Side chains at the interface of a minibinder and an XRE family regulator

A tryptophan, set directly after a proline in a helix, was the most distinctive residue of this site on an XRE family transcriptional regulator from Alphaproteobacteria. The binder was a helical protein of 83 residues. All structures and changes in binding described here came from computer prediction, and none was measured in the lab.

Target sequence: MASAAFLSEVTGEKGVSPDRLSAALHITKSELALAAGLSRDAVSKAARSQSVVTQARLREVSEIINRVIPWAGSELAAYAWYRSQPLPSFGDATAEELVRQGLGEKVRAYLGRIAAGGFA

Starting binder sequence: MSEEKKEMVEKIITKLLLLQLKYNKKDKEIGKFINLLQGIYGIIGEPSSLEAIDKFIAKTKDPEFKELYKEKRKEWEKVLKEN

The predicted pose of the binder on its target:
């Protein structure tokens, strides 16, 4: 089961908040932009961060990290997984690398597969 | 998996993931070690073995990480034992 606490923490009235998400992960907004494959303006300017496209990417990153928290043990460990863990099914690409290429759906499908056959 | 085994797995993996974040390494070395550990349980779909882990440790050049991996490999062997 994914953690609702993390998603609640990073989501404000206008969607996923770059300020809250970067704070929760102990990173800068510049680093968040890089990790999400977004421009610095997309995460730093309120009007840009609320756009449909930017919100879709922020939700995708948040949901991927959230799904990993229960077996990674913490938000920081899940973020470490997201940015650095090689995924053998994808030629050792990381979740971050796939998301930056617009292939985040492949990461989400992968997590769905391991959730179905994993720790249970 | 028993609660005891689950707790041991979480403790080992969490420590390694946090070290990965702390050192901010881009060579994915720690992540590859984590994959070998998890692959014994089939979590990531690629099979693994204690022999594969030992080969990885043998190839590890950084003595600090080599000792860390030896320590975690011993802890992992305890997890694999049946009572």
């Amino acid at each position: 089961m994914a953690s609702a606490a993390f998603l609640s923490e990073v989501t404000g009235e206008k969607g996923v908040s770059p300020d809250r998400l970067s704070a929760a992960l102990h990173i800068t907004k510049s680093e968040l932009a890089l990790a999400a494959g977004l421009s610095r303006d997309a995460v730093s300017k309120a009007a840009r961060s609320q756009s449909v496209v930017t919100q879709a990417r922020l939700r995708e990153v948040s949901e991927i990290i959230n799904r990993v928290i229960p077996w990674a043990g913490s938000e920081l460990a899940a973020y470490a997984w997201y940015r650095s863990q090689p995924l053998p099914s994808f030629g050792d690409a990381t979740a971050e690398e796939l998301v930056r290429q617009g292939l985040g759906e492949k990461v989400r499908a992968y997590l769905g597969r391991i959730a179905a056959g994993g720790f249970a | 998996m028993s609660e005891e085994k689950k707790e041991m797995v979480e403790k080992i993996i969490t420590k390694l993931l946090l070290l990965q974040l702390k050192y901010n390494k881009k060579d994915k070395e720690i992540g590859k070690f984590i994959n070998l550990l998890q692959g014994i349980y089939g979590i990531i779909g690629e099979p693994s073995s204690l022999e594969a882990i030992d080969k990885f440790i043998a190839k590890t050049k950084d003595p600090e990480f080599k000792e860390l991996y030896k320590e975690k490999r011993k802890e992992w062997e305890k997890v694999l034992k049946e009572n």

At the start, the binder's first helix lay along target Ala72, Leu76, Ala77 and Trp81, just past that tryptophan, Trp71. Its second helix met the target loop carrying Gln85, Pro86 and Pro88. Each mutant was made from, and compared with, the best design so far, called the baseline.

Mutant 1. E10K moved predicted binding sharply upward. In the binder's first helix, Glu10 had only grazed target Pro70, whereas Lys10 hydrogen-bonded to the Pro70 backbone and lay against target Trp71. Binder Thr14 also settled against target Ala72. Lysine probably suited this spot because its amine can donate to a backbone carbonyl while its long carbon chain covers an aromatic ring. This mutant became the baseline.

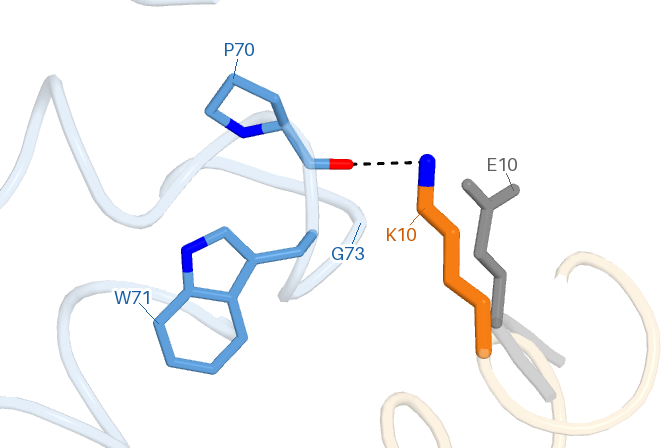
E10K beside target Pro70, Trp71 and Gly73, with the old side chain gray, the new one orange and target residues blue. In every panel, a dashed line is a polar contact in that particular model; the discussion ignores those that don't recur across predictions.

Mutant 2. Per the prediction, L21Y/E46M appeared to be roughly neutral. Binder Tyr21 kept the leucine's contacts with target Leu76, Tyr79 and Ala80, and also met target Arg83, hydrogen-bonding to it through its own backbone. Met46, in a binder loop, reached target Pro88. However, binder Asn24 lost its hydrogen bond to Arg83, so gains and losses may have cancelled. Neither edit was kept.

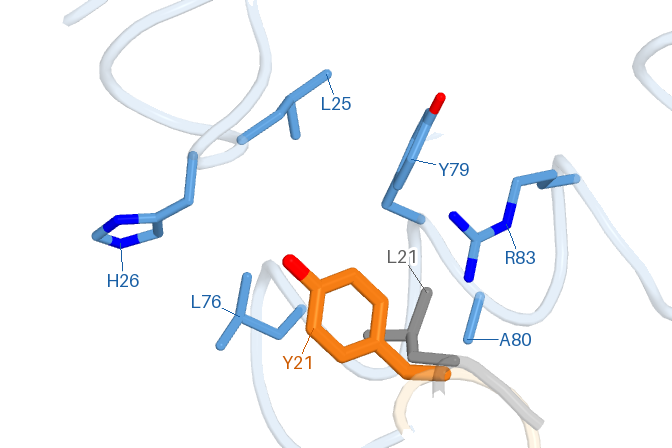
L21Y with target Leu76, Tyr79, Ala80 and Arg83.

Mutant 3. In the K10E/T14E mutant, the binder's predicted hold was far weaker, and it could not be placed reliably on the target. K10E undid the earlier gain, while T14E replaced a small residue that had hydrogen-bonded to the backbone of target Ala72. Carboxylates would be poor partners for backbone carbonyls here, although the cost of T14E alone was unknown. The baseline stood.

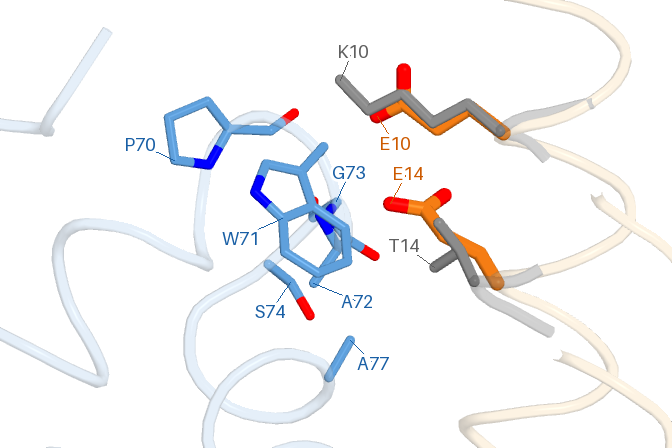
K10E/T14E laid onto the earlier design's pose, near target Pro70, Trp71 and Ala72.

Mutant 4. V9L/K28Q was worth a look, because it improved predicted binding. Binder position 9 had no steady target contact with either side chain. In the second helix, Gln28 kept the lysine's contact with target Pro86 and its hydrogen bond to the backbone of target Asp92, but gave up the salt bridge to target Glu97. The backbones of binder Gln20 and Tyr23 gained hydrogen bonds to target Arg83, as binder Asn24 lost its own. These contacts did not show which edit helped. Both entered the baseline.

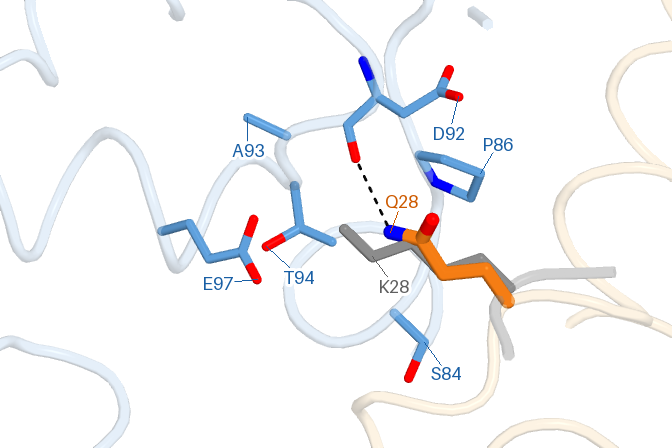
K28Q with target Pro86, Asp92 and Glu97.

Mutant 5. For L18E/Q28D, the direction of predicted binding was steeply downward, and no dependable complex emerged. Binder Leu18 had rested on target Leu76 and Ala77, a nonpolar patch where burying a charge should be costly. Aspartate at binder position 28 may also have been repelled by target Asp92 and Glu97. Either could have been responsible, and both edits were dropped.

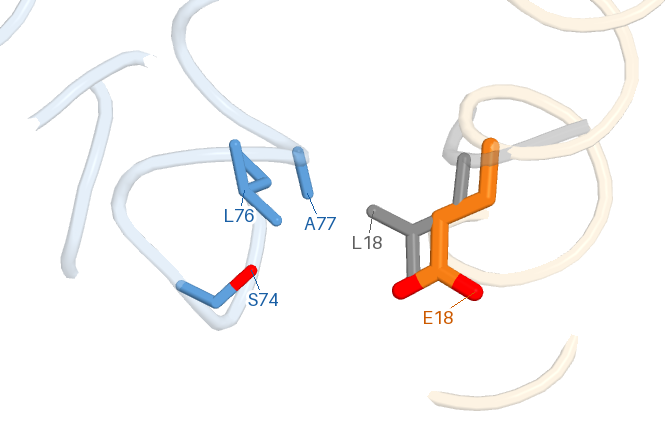
L18E laid onto the earlier design's pose, near target Ser74, Leu76 and Ala77.

Mutant 6. According to the modelling, Q38L appeared to compromise binding severely. Leu38, in the binder's second helix, touched target Trp71 and Phe119 just as the glutamine had, so local contacts did not explain the drop. Farther away, binder Leu17 gained contact with target Gln85, but binder Gln20, Tyr23 and Lys25 lost contacts with target Arg83, suggesting that the binder had shifted. Gln38 stayed.

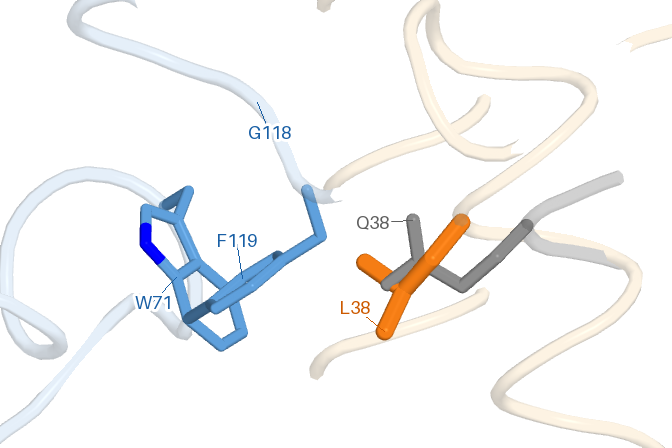
Q38L with target Trp71, Gly118 and Phe119.

Mutant 7. With Y23L/Y41Q, the modelled hold on the target was much weaker, and the binder's position became uncertain. Tyr23, in a binder loop, had bonded to target Arg83 only through its backbone, and binder Tyr41 had merely brushed target Trp71 and Gly118. Such light contacts hardly accounted for the loss, though the rings may have supported the binder's own fold. Both tyrosines were retained.

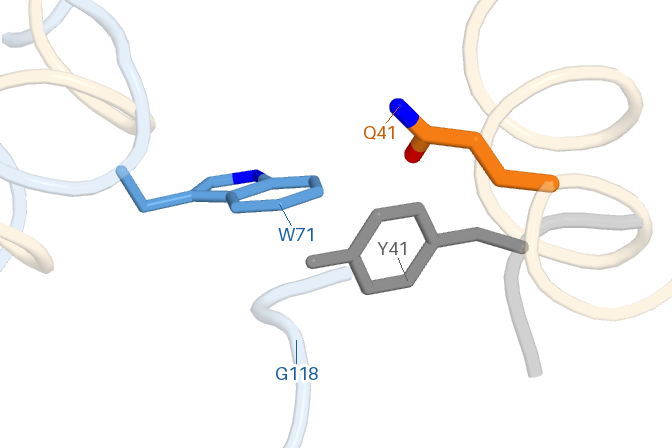
Y41Q laid onto the earlier design's pose, near target Trp71 and Gly118.

Mutant 8. G31L deserved attention, because it greatly impaired predicted binding, leaving no trustworthy arrangement of the two proteins. Gly31, in the binder's second helix, had made a backbone hydrogen bond to target Gln85. Having no side chain, glycine lets a helix approach its partner closely, and leucine probably obstructed that approach. The edit was discarded.

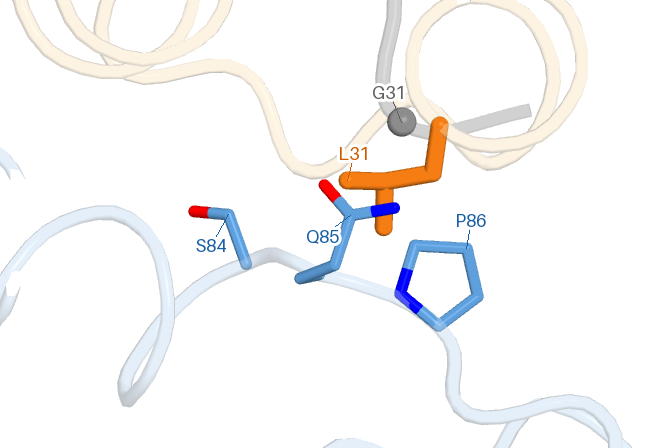
G31L laid onto the earlier design's pose, near target Ser84, Gln85 and Pro86.

Mutant 9. T14I/Q20W sent predicted binding far downward, with no reliable placement of the binder. Isoleucine lacks the hydroxyl with which binder Thr14 could bond to the backbone of target Ala72. Binder Gln20 had lain against target Ser84 and hydrogen-bonded to target Gln85, in a space that tryptophan may have overfilled. The effects of these first-helix edits could not be separated, and neither was kept.

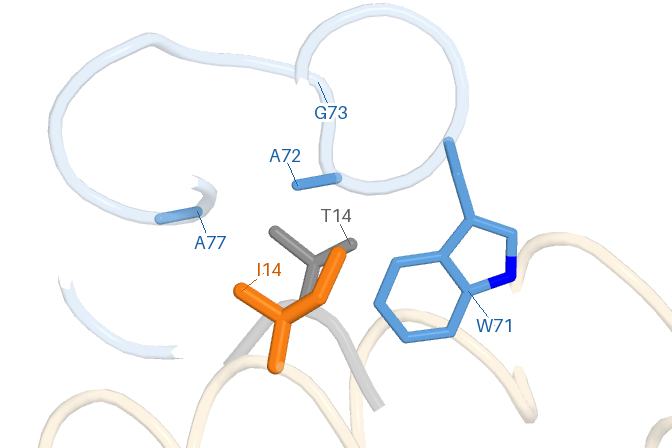
T14I with target Trp71, Ala72, Gly73 and Ala77.

Mutant 10. Per the prediction, M8K/Q28K appeared to boost binding. Binder position 8 had no steady target contact before or after. The restored Lys28 formed a salt bridge with target Glu97 in place of the glutamine's contacts with target Pro86 and Asp92. Binder Asn24 and Asp27 gained hydrogen bonds to target Arg83 and Ser84 respectively, while binder Tyr23 and Lys25 lost contacts. Swaps at position 28 had now accompanied a gain in both directions, so the salt bridge alone could not be credited. Both edits joined the baseline.

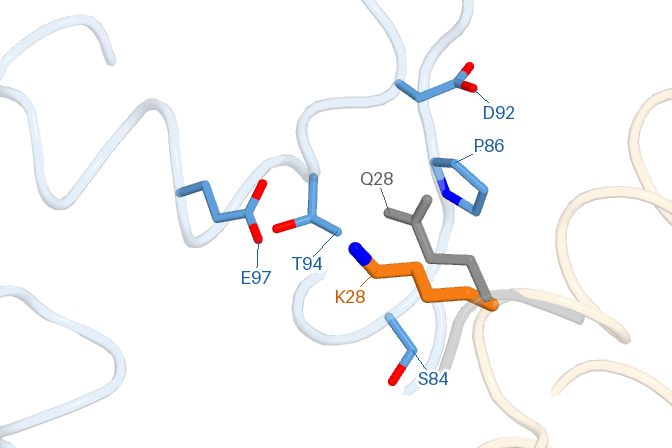
Q28K with target Ser84, Pro86, Asp92 and Glu97.

Mutant 11. In the K10V/N35F mutant, the computed grip on the target was far weaker. Binder Val10 touched target Trp71 and Phe119 but could not hydrogen-bond to target Pro70. In the second helix, Phe35 stayed against target Pro88 but lost the asparagine's hydrogen bonds to target Gln85 and the Pro86 backbone. Binder Asp27 also let go of target Ser84. Nonpolar contact was apparently a poor substitute for these polar links, and the baseline was unchanged.

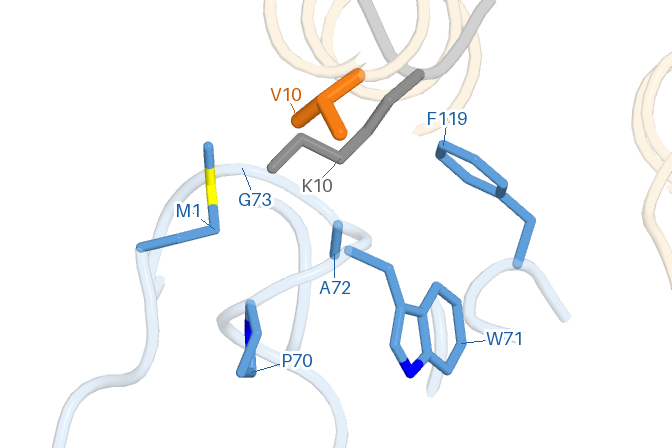
K10V with target Pro70, Trp71 and Phe119.

Mutant 12. L17W/I34Y merited a look, because it badly impaired predicted binding and left the complex unresolved. Binder Leu17 had nestled among target Ala72, Ala77 and Trp81, while binder Ile34 had leaned on target Gln85. Large, rigid rings at these positions may have propped the helices away from the target, though either edit might have sufficed. Neither was carried forward.

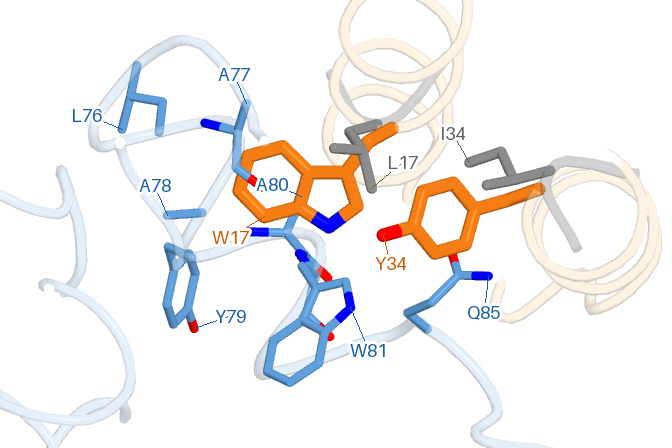
L17W/I34Y laid onto the earlier design's pose, near target Ala77, Ala80, Trp81 and Gln85.

Mutant 13. For Q20I/I43K, predicted binding went steeply downward, and the binder found no convincing position. Isoleucine at binder position 20 removed the amide that had bonded to target Gln85. Ile43, in a binder loop, had only skimmed target Ile114 and Gly118, and lysine brought a charge to that nonpolar edge. As in mutant 9, losing Gln20 was a plausible cause but was not isolated. The baseline stood.

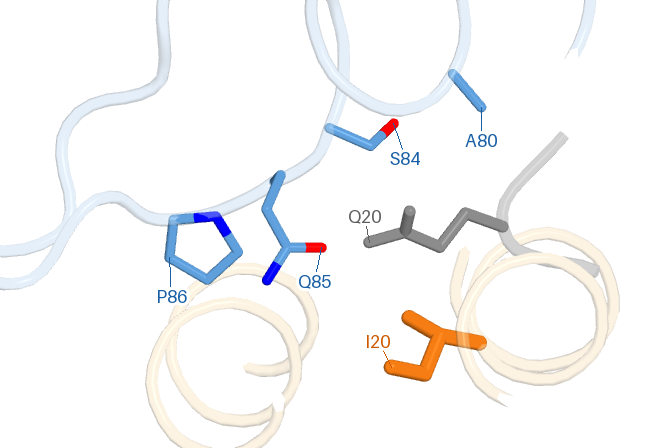
Q20I laid onto the earlier design's pose, near target Ser84, Gln85 and Pro86.

Mutant 14. Going by the modelling, N35H appeared to compromise binding. Binder His35 preserved the hydrogen bonds to target Gln85 and the Pro86 backbone, still touched target Pro88, and now also pressed against Gln85. Elsewhere, the salt bridge between binder Lys28 and target Glu97 disappeared. The larger ring may have nudged the second helix even while satisfying the same partners. Asn35 stayed.

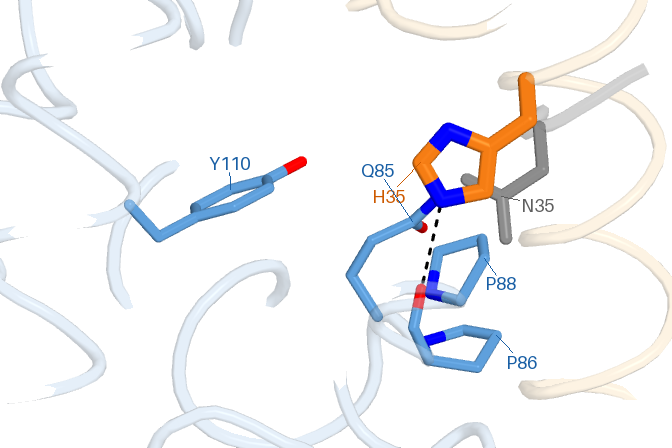
N35H with target Gln85, Pro86, Pro88 and Tyr110.

Mutant 15. With L21Y/G31H, the binder's expected hold was far weaker, and its placement was unreliable. Tyrosine at binder position 21, facing target Leu76, Tyr79 and Ala80, had been tolerated in mutant 2, albeit in a different background. Suspicion therefore fell on binder His31, which, like leucine before it, probably crowded target Gln85. Both edits were dropped.

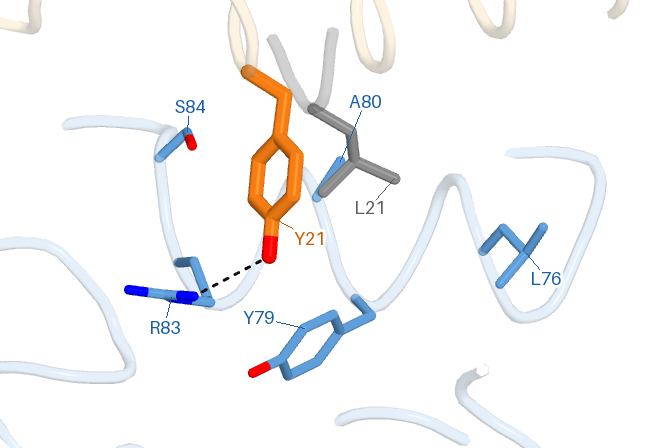
L21Y with target Leu76, Tyr79, Ala80, Arg83 and Ser84.

Mutant 16. G45Y was worth noting, because it left predicted binding about where it was. Gly45, in a binder loop, had only glancing contact with target Pro88, and the tyrosine found no steady partner, although binder Lys6 gained contact with target Phe119. Unlike binder Gly31, this glycine seemed to have room for a ring. The baseline was retained.

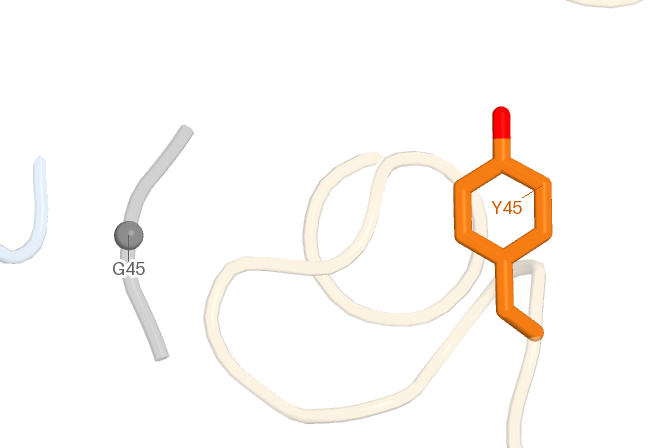
G45Y with the old binder laid onto the new pose and no target residue close enough to be drawn.

Mutant 17. L17F/G45V moved predicted binding sharply downward. Binder Phe17 kept the leucine's contacts with target Ala72, Ala77 and Trp81 and added target Trp71 and Gln85, yet binder Asp27 parted from target Ser84. Binder Val45 made no steady target contact. The phenyl ring may have been too bulky, as suspected for tryptophan, but branched valine could also have strained a loop that accepted tyrosine. Neither edit was kept.

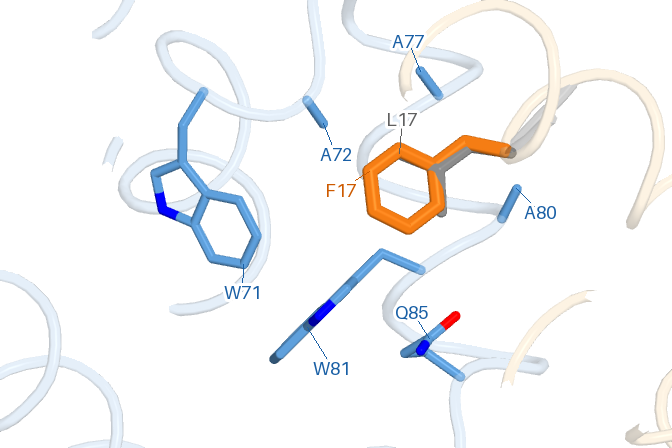
L17F with target Trp71, Ala72, Ala77, Trp81 and Gln85.

The best design overall was mutant 10, which differed from the start by M8K/V9L/E10K. It was predicted to bind far better than the starting binder, and its interface was modelled with confidence.

Final binder sequence: MSEEKKEKLKKIITKLLLLQLKYNKKDKEIGKFINLLQGIYGIIGEPSSLEAIDKFIAKTKDPEFKELYKEKRKEWEKVLKEN

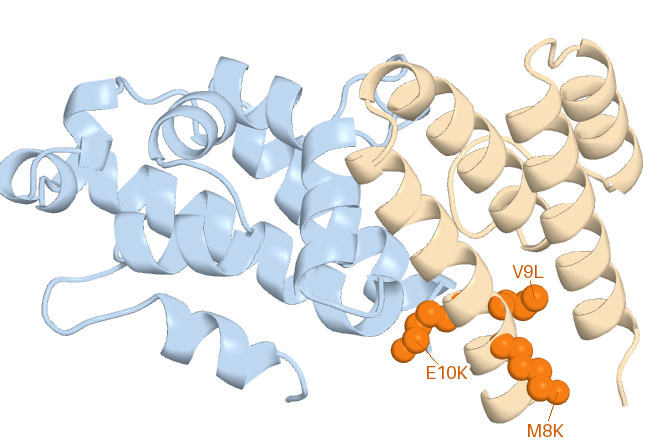
The whole final complex, with the target pale blue, the binder pale orange and the side chains that differ from the start as orange spheres.

On the binder's first helix, the predictions favored lysine at position 10, able both to cover target Trp71 and to bond to the Pro70 backbone. This was the only gain traced to a single edit. They also favored keeping a small hydrogen-bond donor, Thr14, beside target Ala72, and leucines at binder positions 17, 18 and 21 over the nonpolar surface around target Leu76, Ala77 and Trp81.

Around target Gln85, the favored binder residues were the amides Gln20 and Asn35, the aliphatic Ile34, and Gly31 with no side chain at all. Binder Asn24, Asp27 and Lys28 supplied polar partners for target Arg83, Ser84 and Glu97, although glutamine also served at position 28.

The predictions argued most directly against bulk at binder position 31, histidine at 35 and leucine in place of Gln38. With less certainty, because the edits came in pairs, they disfavored aromatic rings at 17 and 34, acids at 14, 18 and 28, and nonpolar replacements for the hydrogen-bonding side chains at 10, 14, 20 and 35.